Client: What is the target?

Consultant: Small nuclear ribonucleoprotein Sm D2 from Fagaceae, possibly just one domain of it. The site spans helices, strands and loops, mixing hydrophobic and charged side chains. All structures and binding effects here are computed, not measured.

Client: The binder is a nanobody, and both chains are numbered sequentially.

Target: MEEDVVKNEEEEFNTGPLSVLMMSVKNNTQVLINCRNNKKLLGRVRAFDRHCNMVLENVREMWTEVPKTGKGKKKAHPVNKDRFISKMFLRGDSVIIVLRNPK

Starting binder: QVQLQESGGGLVQAGGSLRLSCAASGSISRFSFMGWYRQAPGKEREFVATINSGGDTIYADSVKGRFTISRDNAKNTVYLQMNSLKPEDTAVYYCAVIAINRGSGYGFDDYWGQGTQVTVSS

In silico complex, binder last:
């Protein structure tokens, strides 16, 4: 019983998105996070929990917009946008995928 | 706004135990992380353990199985029970509180204690 609980916790943190978040906290490395609002976040994890609620530092938030043209224009080229966020809380339910970006 | 007071550090023999406490005064948001970090001479500060408002805990591999973090939300106090201490655990231990800012942008505020010395002699 106790061994199974410990093993499950280790497997939870050895694989999947929790392992990536753990490595970021331990090694001060960046992660790339795809969010449900079509934004990507590149930053370092300061703290997190098992539901992927997390606090991030030195975040580059990146997304693409299609500008609205007035007067009924049909199509505009997408524009890449970014901004810097020094300290950010991210709800786990907004996370689609967490990727390593070591360097 | 938030002030942290650490206690419980000291000198202990290898294999011994210590319990650190950190009381936070002031207003803390309903969702927060509380945690412990440590810094040995000549080294960078390293993560030890965190606990969120719901009791979810995360530990560094180097302390897992030996250290236990807990918190009392009614007292805004976080504890670190340190068992089976090793000379390598010698460091200044810092309490940290990460309070989630509910304003637009959902940032956080980061508060640090002044540190408490833990020395483990062999």
């Amino acid at each position: 019983m106790e061994e199974d609980v410990v093993k499950n916790e280790e497997e939870e943190f050895n694989t999947g998105p929790l392992s990536v978040l753990m490595m970021s906290v331990k090694n001060n490395t960046q992660v790339l996070i795809n969010c449900r609002n079509n934004k990507k976040l590149l930053g370092r994890v300061r703290a997190f929990d098992r539901h992927c609620n997390m606090v991030l530092e030195n975040v580059r938030e990146m997304w693409t917009e299609v500008p609205k043209t007035g007067k009924g224009k049909k199509k505009a080229h997408p524009v890449n946008k970014d901004r810097f966020i020094s300290k950010m809380f991210l709800r786990g339910d907004s996370v689609i995928i967490v990727l390593r970006n070591p360097k | 706004q938030v002030q942290l007071q650490e206690s419980g550090g000291g000198l202990v023999q290898a294999g011994g135990s210590l319990r650190l406490s950190c009381a936070a005064s002031g207003s803390i948001s309903r969702f927060s992380f509380m945690g412990w970090y440590r810094q040995a001479p000549g080294k960078e500060r390293e993560f030890v353990a965190t606990i969120n408002s719901g009791g979810d805990t995360i530990y560094a591999d180097s302390v897992k199985g030996r250290f236990t973090i807990s918190r009392d939300n009614a007292k805004n106090t976080v504890y670190l029970q340190m068992n089976s201490l090793k000379p390598e655990d010698t460091a200044v231990y810092y309490c940290a509180v990460i309070a989630i800012n509910r304003g637009s942008g959902y940032g956080f505020d980061d508060y640090w204690g002044q540190g408490t010395q833990v020395t483990v002699s062999s």

How does the candidate Gly107Leu+Phe108Ile fare?

Consultant: It ranks about level, so the starting design remains the baseline. In the binder's CDR3, Leu107 gives up glycine's faint contacts. Ile108 keeps target Lys87 and Met88, trading Val55, Leu56 and Glu57 for Phe89. Binder Tyr106 loses a backbone hydrogen bond while Asp110 gains a salt bridge to target Lys87, so gains may offset losses.

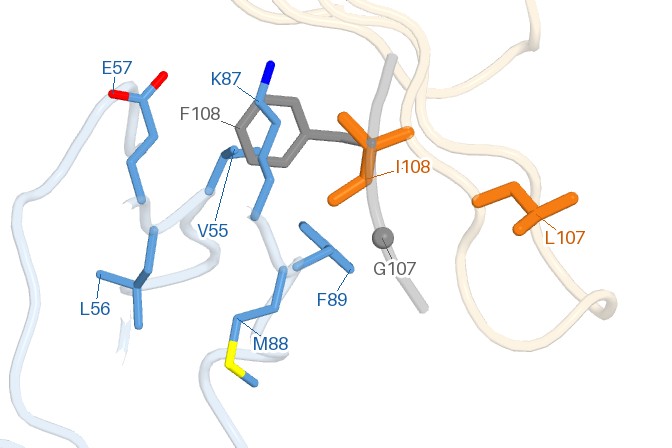
Gly107Leu+Phe108Ile near target Val55, Lys87 and Phe89, with old side chains gray, new ones orange and target residues blue. Only one of the repeated predictions is pictured each time, with dashes for its possible hydrogen bonds; the text goes by what most predictions agree on, which may be fewer bonds.

Client: And Phe108Ser+Asp110Pro?

Consultant: That ranks far worse, with no reliable placement. Serine removes the ring lying against target Val55 and Met88, and proline removes CDR3's salt bridge to target Arg46. Either loss could matter.

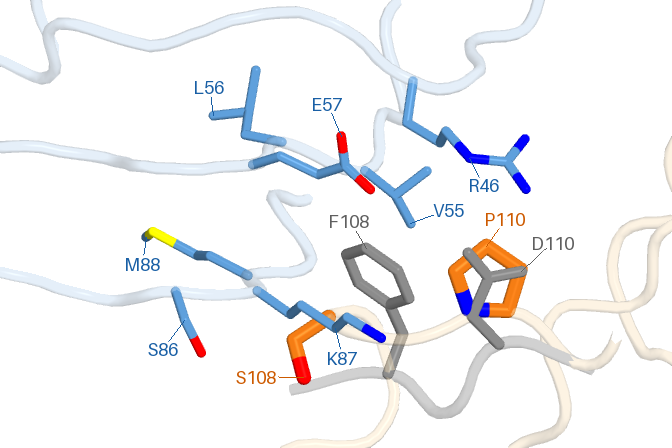
Phe108Ser+Asp110Pro overlaid on the baseline pose, near target Arg46, Val55 and Met88.

Client: What about Phe31Tyr+Phe33Val+Thr57Tyr?

Consultant: It comes out far behind, and its position is uncertain. In CDR1, Phe31 ordinarily meets target Asn53 and Phe89, while Phe33 covers Ala47, Phe48 and Val55. Valine may underfill that greasy patch, but the added hydroxyl at 31 or bulk at CDR2 position 57 could also contribute.

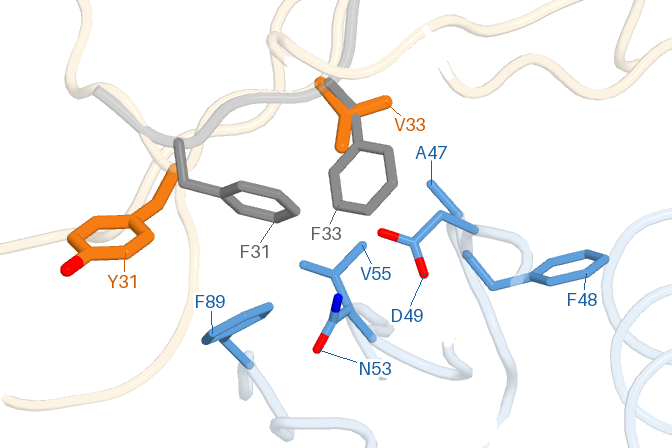
Phe31Tyr+Phe33Val overlaid on the baseline pose, near target Phe48, Val55 and Phe89.

Client: Ile58Thr+Gly107Thr?

Consultant: The prediction is far worse and settles on no clear arrangement. CDR2's Ile58 nestles against target Phe13, Met22 and Phe48, where a smaller, polar threonine plausibly fits poorly. Gly107 only grazes the target, and its replacement's effect isn't separable.

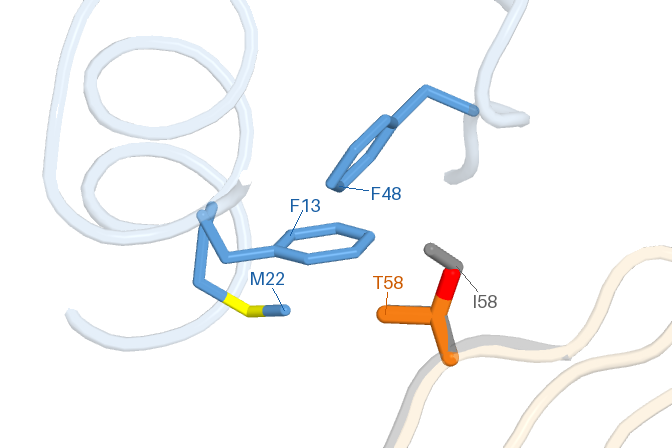
Ile58Thr overlaid on the baseline pose, near target Phe13, Met22 and Phe48.

Client: Phe31Tyr+Ile98Val?

Consultant: This is expected to hurt greatly, leaving no trustworthy pose. Valine shortens the CDR3 side chain resting on target Arg46 and Val55. Tyr31 appears in another poor candidate too, so either substitution is suspect.

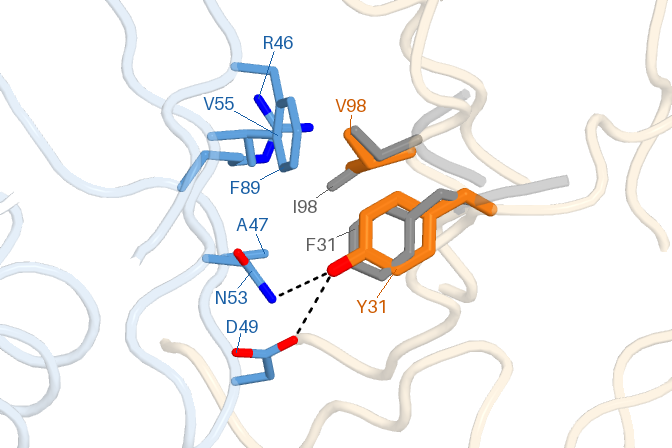
Phe31Tyr+Ile98Val near target Arg46, Asn53, Val55 and Phe89.

Client: Asn52Ser+Phe108Tyr?

Consultant: The modelled interaction gets stronger, and this becomes the baseline. Tyr108 retains most of the ring's contacts and adds a hydrogen bond to target Leu56's backbone. CDR2's Ser52 surrenders asparagine's hydrogen bond to target Asp49. The binder shifts, forming salt bridges from its Lys64 to target Glu10 and its Asp110 to target Lys87. Neither substitution earns sole credit.

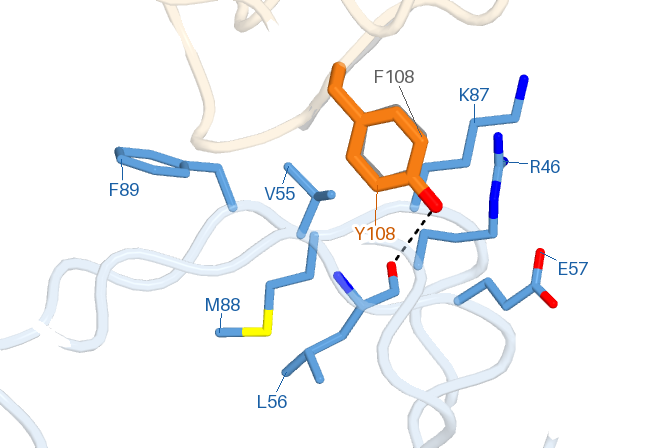
Phe108Tyr near target Val55, Leu56, Lys87 and Met88.

Client: Ser32Leu+Ile58Thr+Ile100Arg?

Consultant: It falls far behind, without a dependable pose. Binder Ser32 has no lasting contact to lose, and Ile100 leans on target Phe89. Thr58 again puts a polar group where isoleucine meets target Phe13 and Phe48, making it a plausible cause.

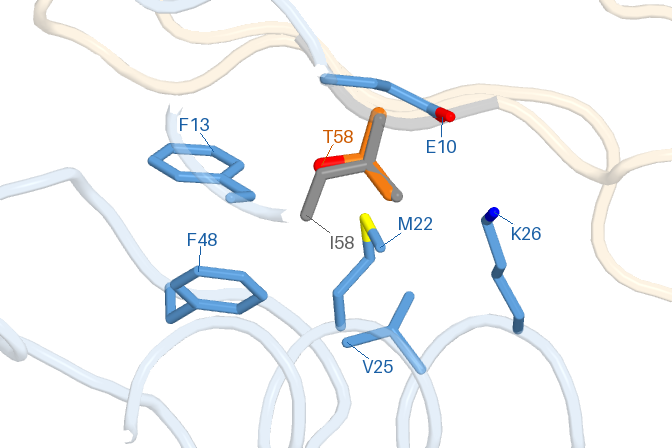
Ile58Thr overlaid on the baseline pose, near target Phe13 and Phe48.

Client: Ile100Arg+Ser104Asp+Gly107Thr?

Consultant: This ranks better and is carried forward. Arg100 still lies against target Phe89, despite the like charge of target Arg91 nearby. Asp104 makes no stable contact, and Thr107 only brushes the strand. The pose shifts, giving binder Tyr108 a backbone hydrogen bond with target Lys87, which may explain the gain. Arg100 and Thr107 being tolerated here adds to suspicion of Thr58.

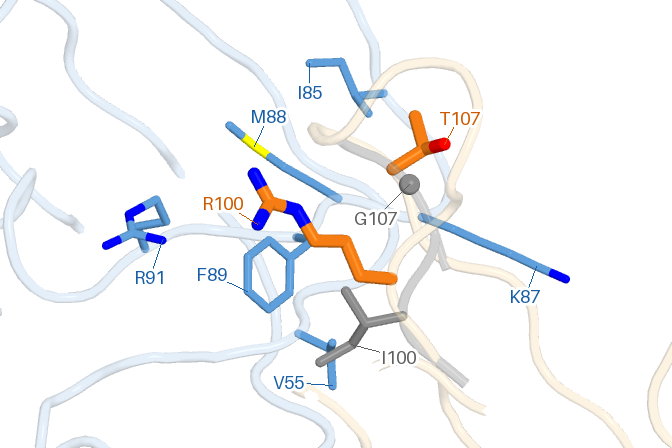
Ile100Arg+Gly107Thr near target Lys87, Phe89 and Arg91.

Client: Phe31Arg+Ile98Phe?

Consultant: It comes out ahead in the prediction and becomes the baseline. Phe98 meets target Arg46 and Val55 as isoleucine does, perhaps filling the space better. Arg31 keeps target Phe89 but loses Asn53 and sits near Arg91. Binder Phe33 now reaches target Met54, while Asp110 loses its bridge to target Arg46. Improved packing may outweigh the charge costs.

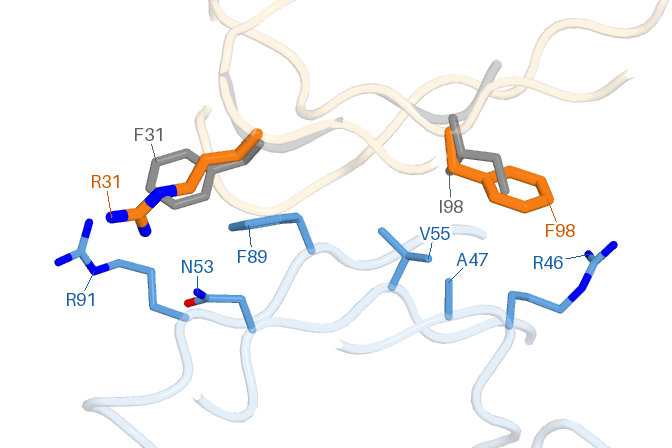
Phe31Arg+Ile98Phe near target Arg46, Val55, Phe89 and Arg91.

Client: Arg100Leu+Thr107Ile?

Consultant: The modelled interaction gets much weaker. Leu100 keeps target Phe89 and removes the like-charge pairing, Ile107 skims only Lys87, and binder Phe33 loses target Met54. These modest changes don't explain so large a drop.

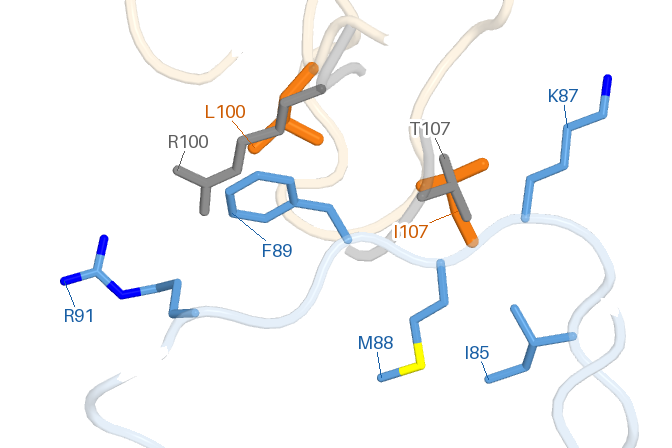
Arg100Leu+Thr107Ile near target Lys87, Phe89 and Arg91.

Client: Ser52Asn+Phe98Ile+Thr107Gly?

Consultant: It ranks far worse, with no convincing placement. All three restore starting residues, removing the ring against target Arg46 and Val55 and altering light contacts at 52 and 107. Their suitability apparently depends on the surrounding substitutions.

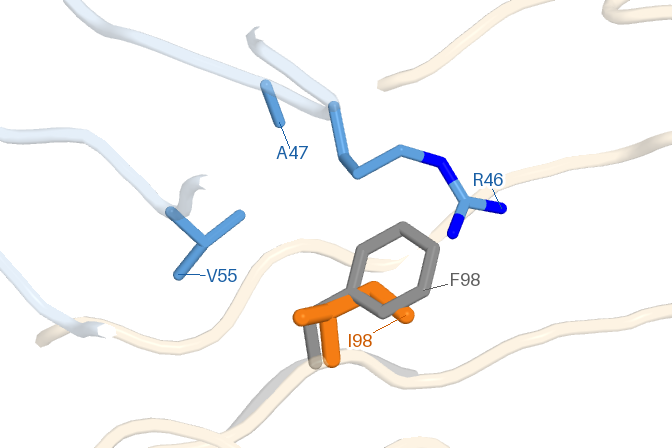
Phe98Ile overlaid on the baseline pose, near target Arg46, Ala47 and Val55.

Client: Phe33Tyr+Thr57Ser+Arg100Pro?

Consultant: That lands far behind, its binding mode unresolved. Tyr33 brings a hydroxyl to the hydrophobic patch around target Phe48 and Val55. Proline removes the long side chain against target Phe89 and may distort CDR3. Binder Thr57 has little contact to lose.

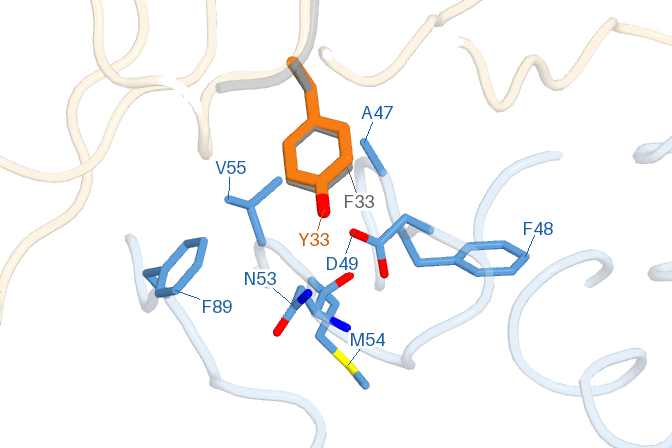
Phe33Tyr overlaid on the baseline pose, near target Ala47, Phe48, Met54 and Val55.

Client: Tyr59Lys+Phe98Thr?

Consultant: The pair is expected to hurt considerably, although the contact partners are unchanged. Thr98 probably covers target Arg46 and Val55 less well than a ring. Lys59, in CDR2, also brings positive charge to a glancing contact with target Lys26.

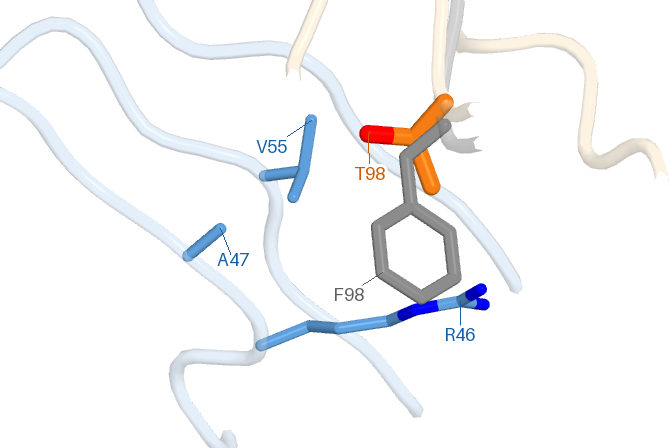
Phe98Thr near target Arg46, Ala47 and Val55.

Client: Arg31Val+Ile58Met?

Consultant: This ranks worse. Val31 loses target Phe89, though binder Ser32 picks it up. Met58 keeps target Met22 and Phe48 but exchanges Val25 for the charged Asp49 and Arg50, perhaps a poorer setting for a hydrophobic side chain.

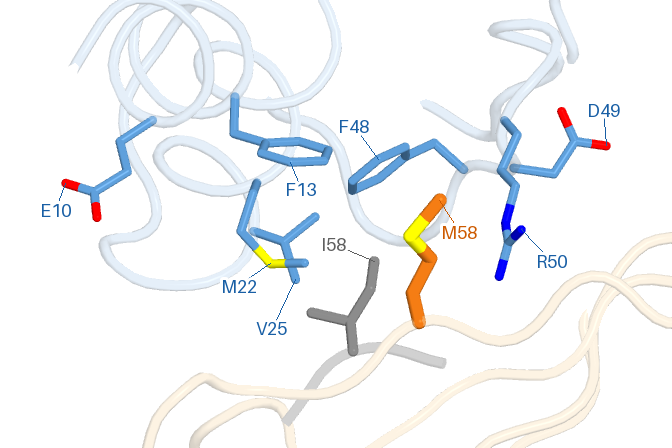
Ile58Met near target Met22, Val25, Phe48, Asp49 and Arg50.

Client: Asp56Glu+Tyr108Ile?

Consultant: It trails far behind in the prediction, with no firm pose. CDR2's Asp56 forms a salt bridge and a hydrogen bond with target Arg50, which the longer glutamate may upset. Ile108 loses the ring, but it appears in an earlier level candidate, so it can't simply take the blame.

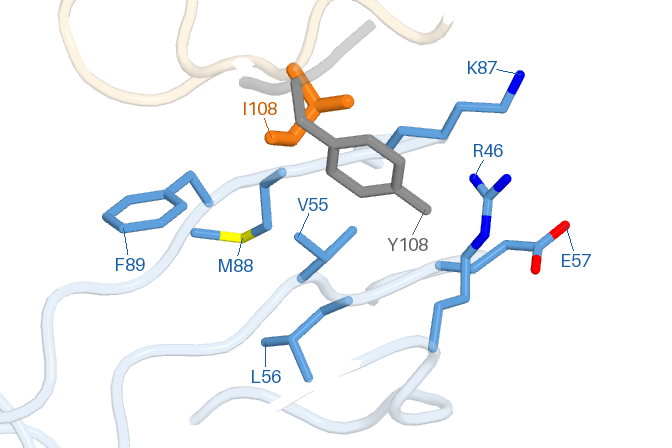
Tyr108Ile near target Val55, Leu56, Lys87 and Met88.

Client: Arg100Gln+Tyr108His?

Consultant: The modelled interaction weakens sharply. His108 loses target Leu56 and the backbone hydrogen bond with Lys87, perhaps because a smaller, polar ring seats less well. Gln100 keeps target Phe89; once again, removing that positive charge accompanies no gain.

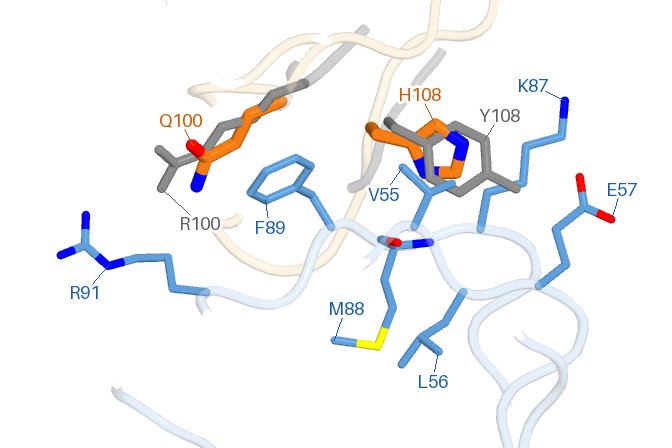
Arg100Gln+Tyr108His near target Leu56, Lys87, Phe89 and Arg91.

Client: Tyr106Arg+Asp110Val?

Consultant: It ranks far worse and cannot be placed reliably. Valine can't form Asp110's salt bridge to target Lys87. Tyr106 bonds to target Phe89 through its backbone, which arginine could also do, so any harm there may be indirect.

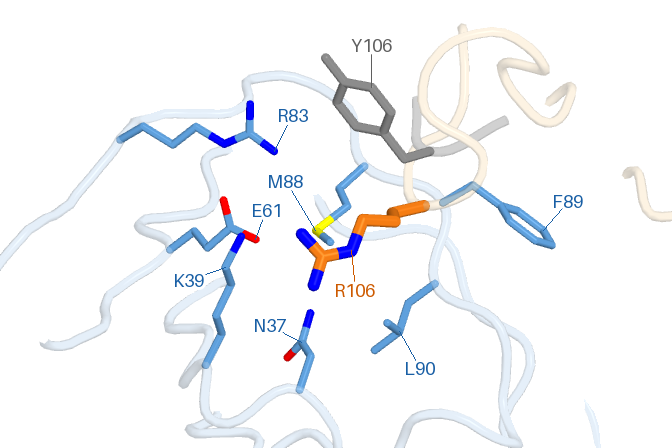
Tyr106Arg overlaid on the baseline pose, near target Met88, Phe89 and Leu90.

Client: Gly105Ser+Asp110Glu?

Consultant: The prediction is essentially unchanged, so the baseline stays. Ser105 grazes target Phe89 as glycine does. Glu110 bridges to both target Lys87 and Arg46, but the added bridge brings the pair no evident benefit.

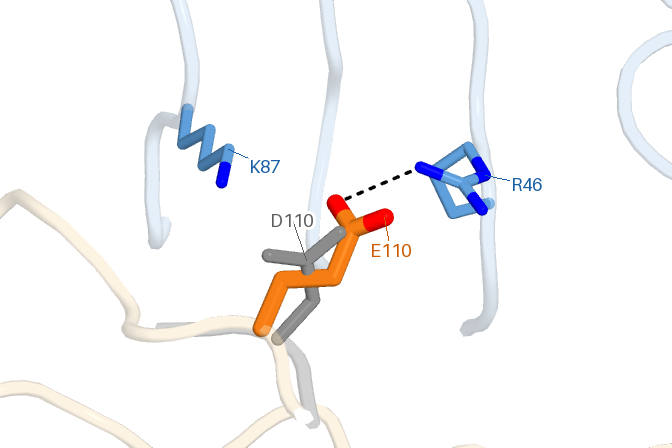
Asp110Glu near target Arg46 and Lys87.

Client: Which design is best overall?

Consultant: The one carrying Phe31Arg+Asn52Ser+Ile98Phe+Ile100Arg+Ser104Asp+Gly107Thr+Phe108Tyr. It ranks far better than the start, with a confidently predicted interface.

Final binder: QVQLQESGGGLVQAGGSLRLSCAASGSISRRSFMGWYRQAPGKEREFVATISSGGDTIYADSVKGRFTISRDNAKNTVYLQMNSLKPEDTAVYYCAVFARNRGDGYTYDDYWGQGTQVTVSS

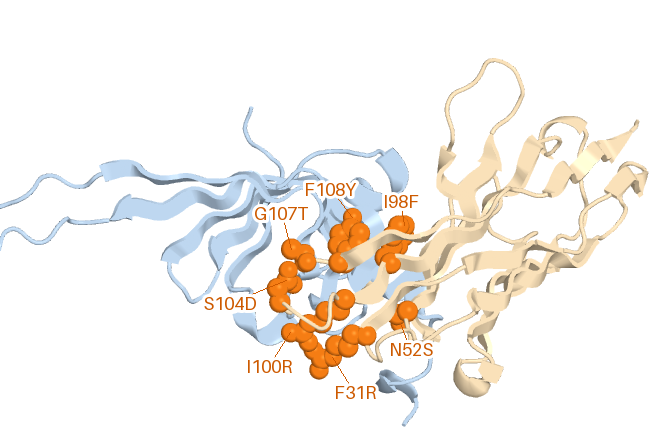
The final complex, with the target pale blue, the binder pale orange and side chains that differ from the start as orange spheres.

Client: What does this target want from a binder?

Consultant: The predictions favor hydrophobic coverage: binder Phe33 over target Phe48 and Val55, Ile58 against Met22 and Val25, Phe98 against Arg46 and Val55, and Tyr108 along Leu56, Lys87 and Met88. Backbone hydrogen bonds from binder 106 and 108 secure CDR3 to the target's strand.

Around that core, they favor binder Asp56 facing target Arg50, Asp61 facing Lys26, and either acid at 110 facing Lys87. Long arginines at binder 31 and 100 can rest against target Phe89 despite nearby Arg91.

They disfavor candidates with threonine at binder 58, small residues at 98, serine or histidine at 108, replacements for Phe33, loss of the acid at 110, or proline in CDR3. Every candidate combines substitutions, so these individual preferences remain inferences.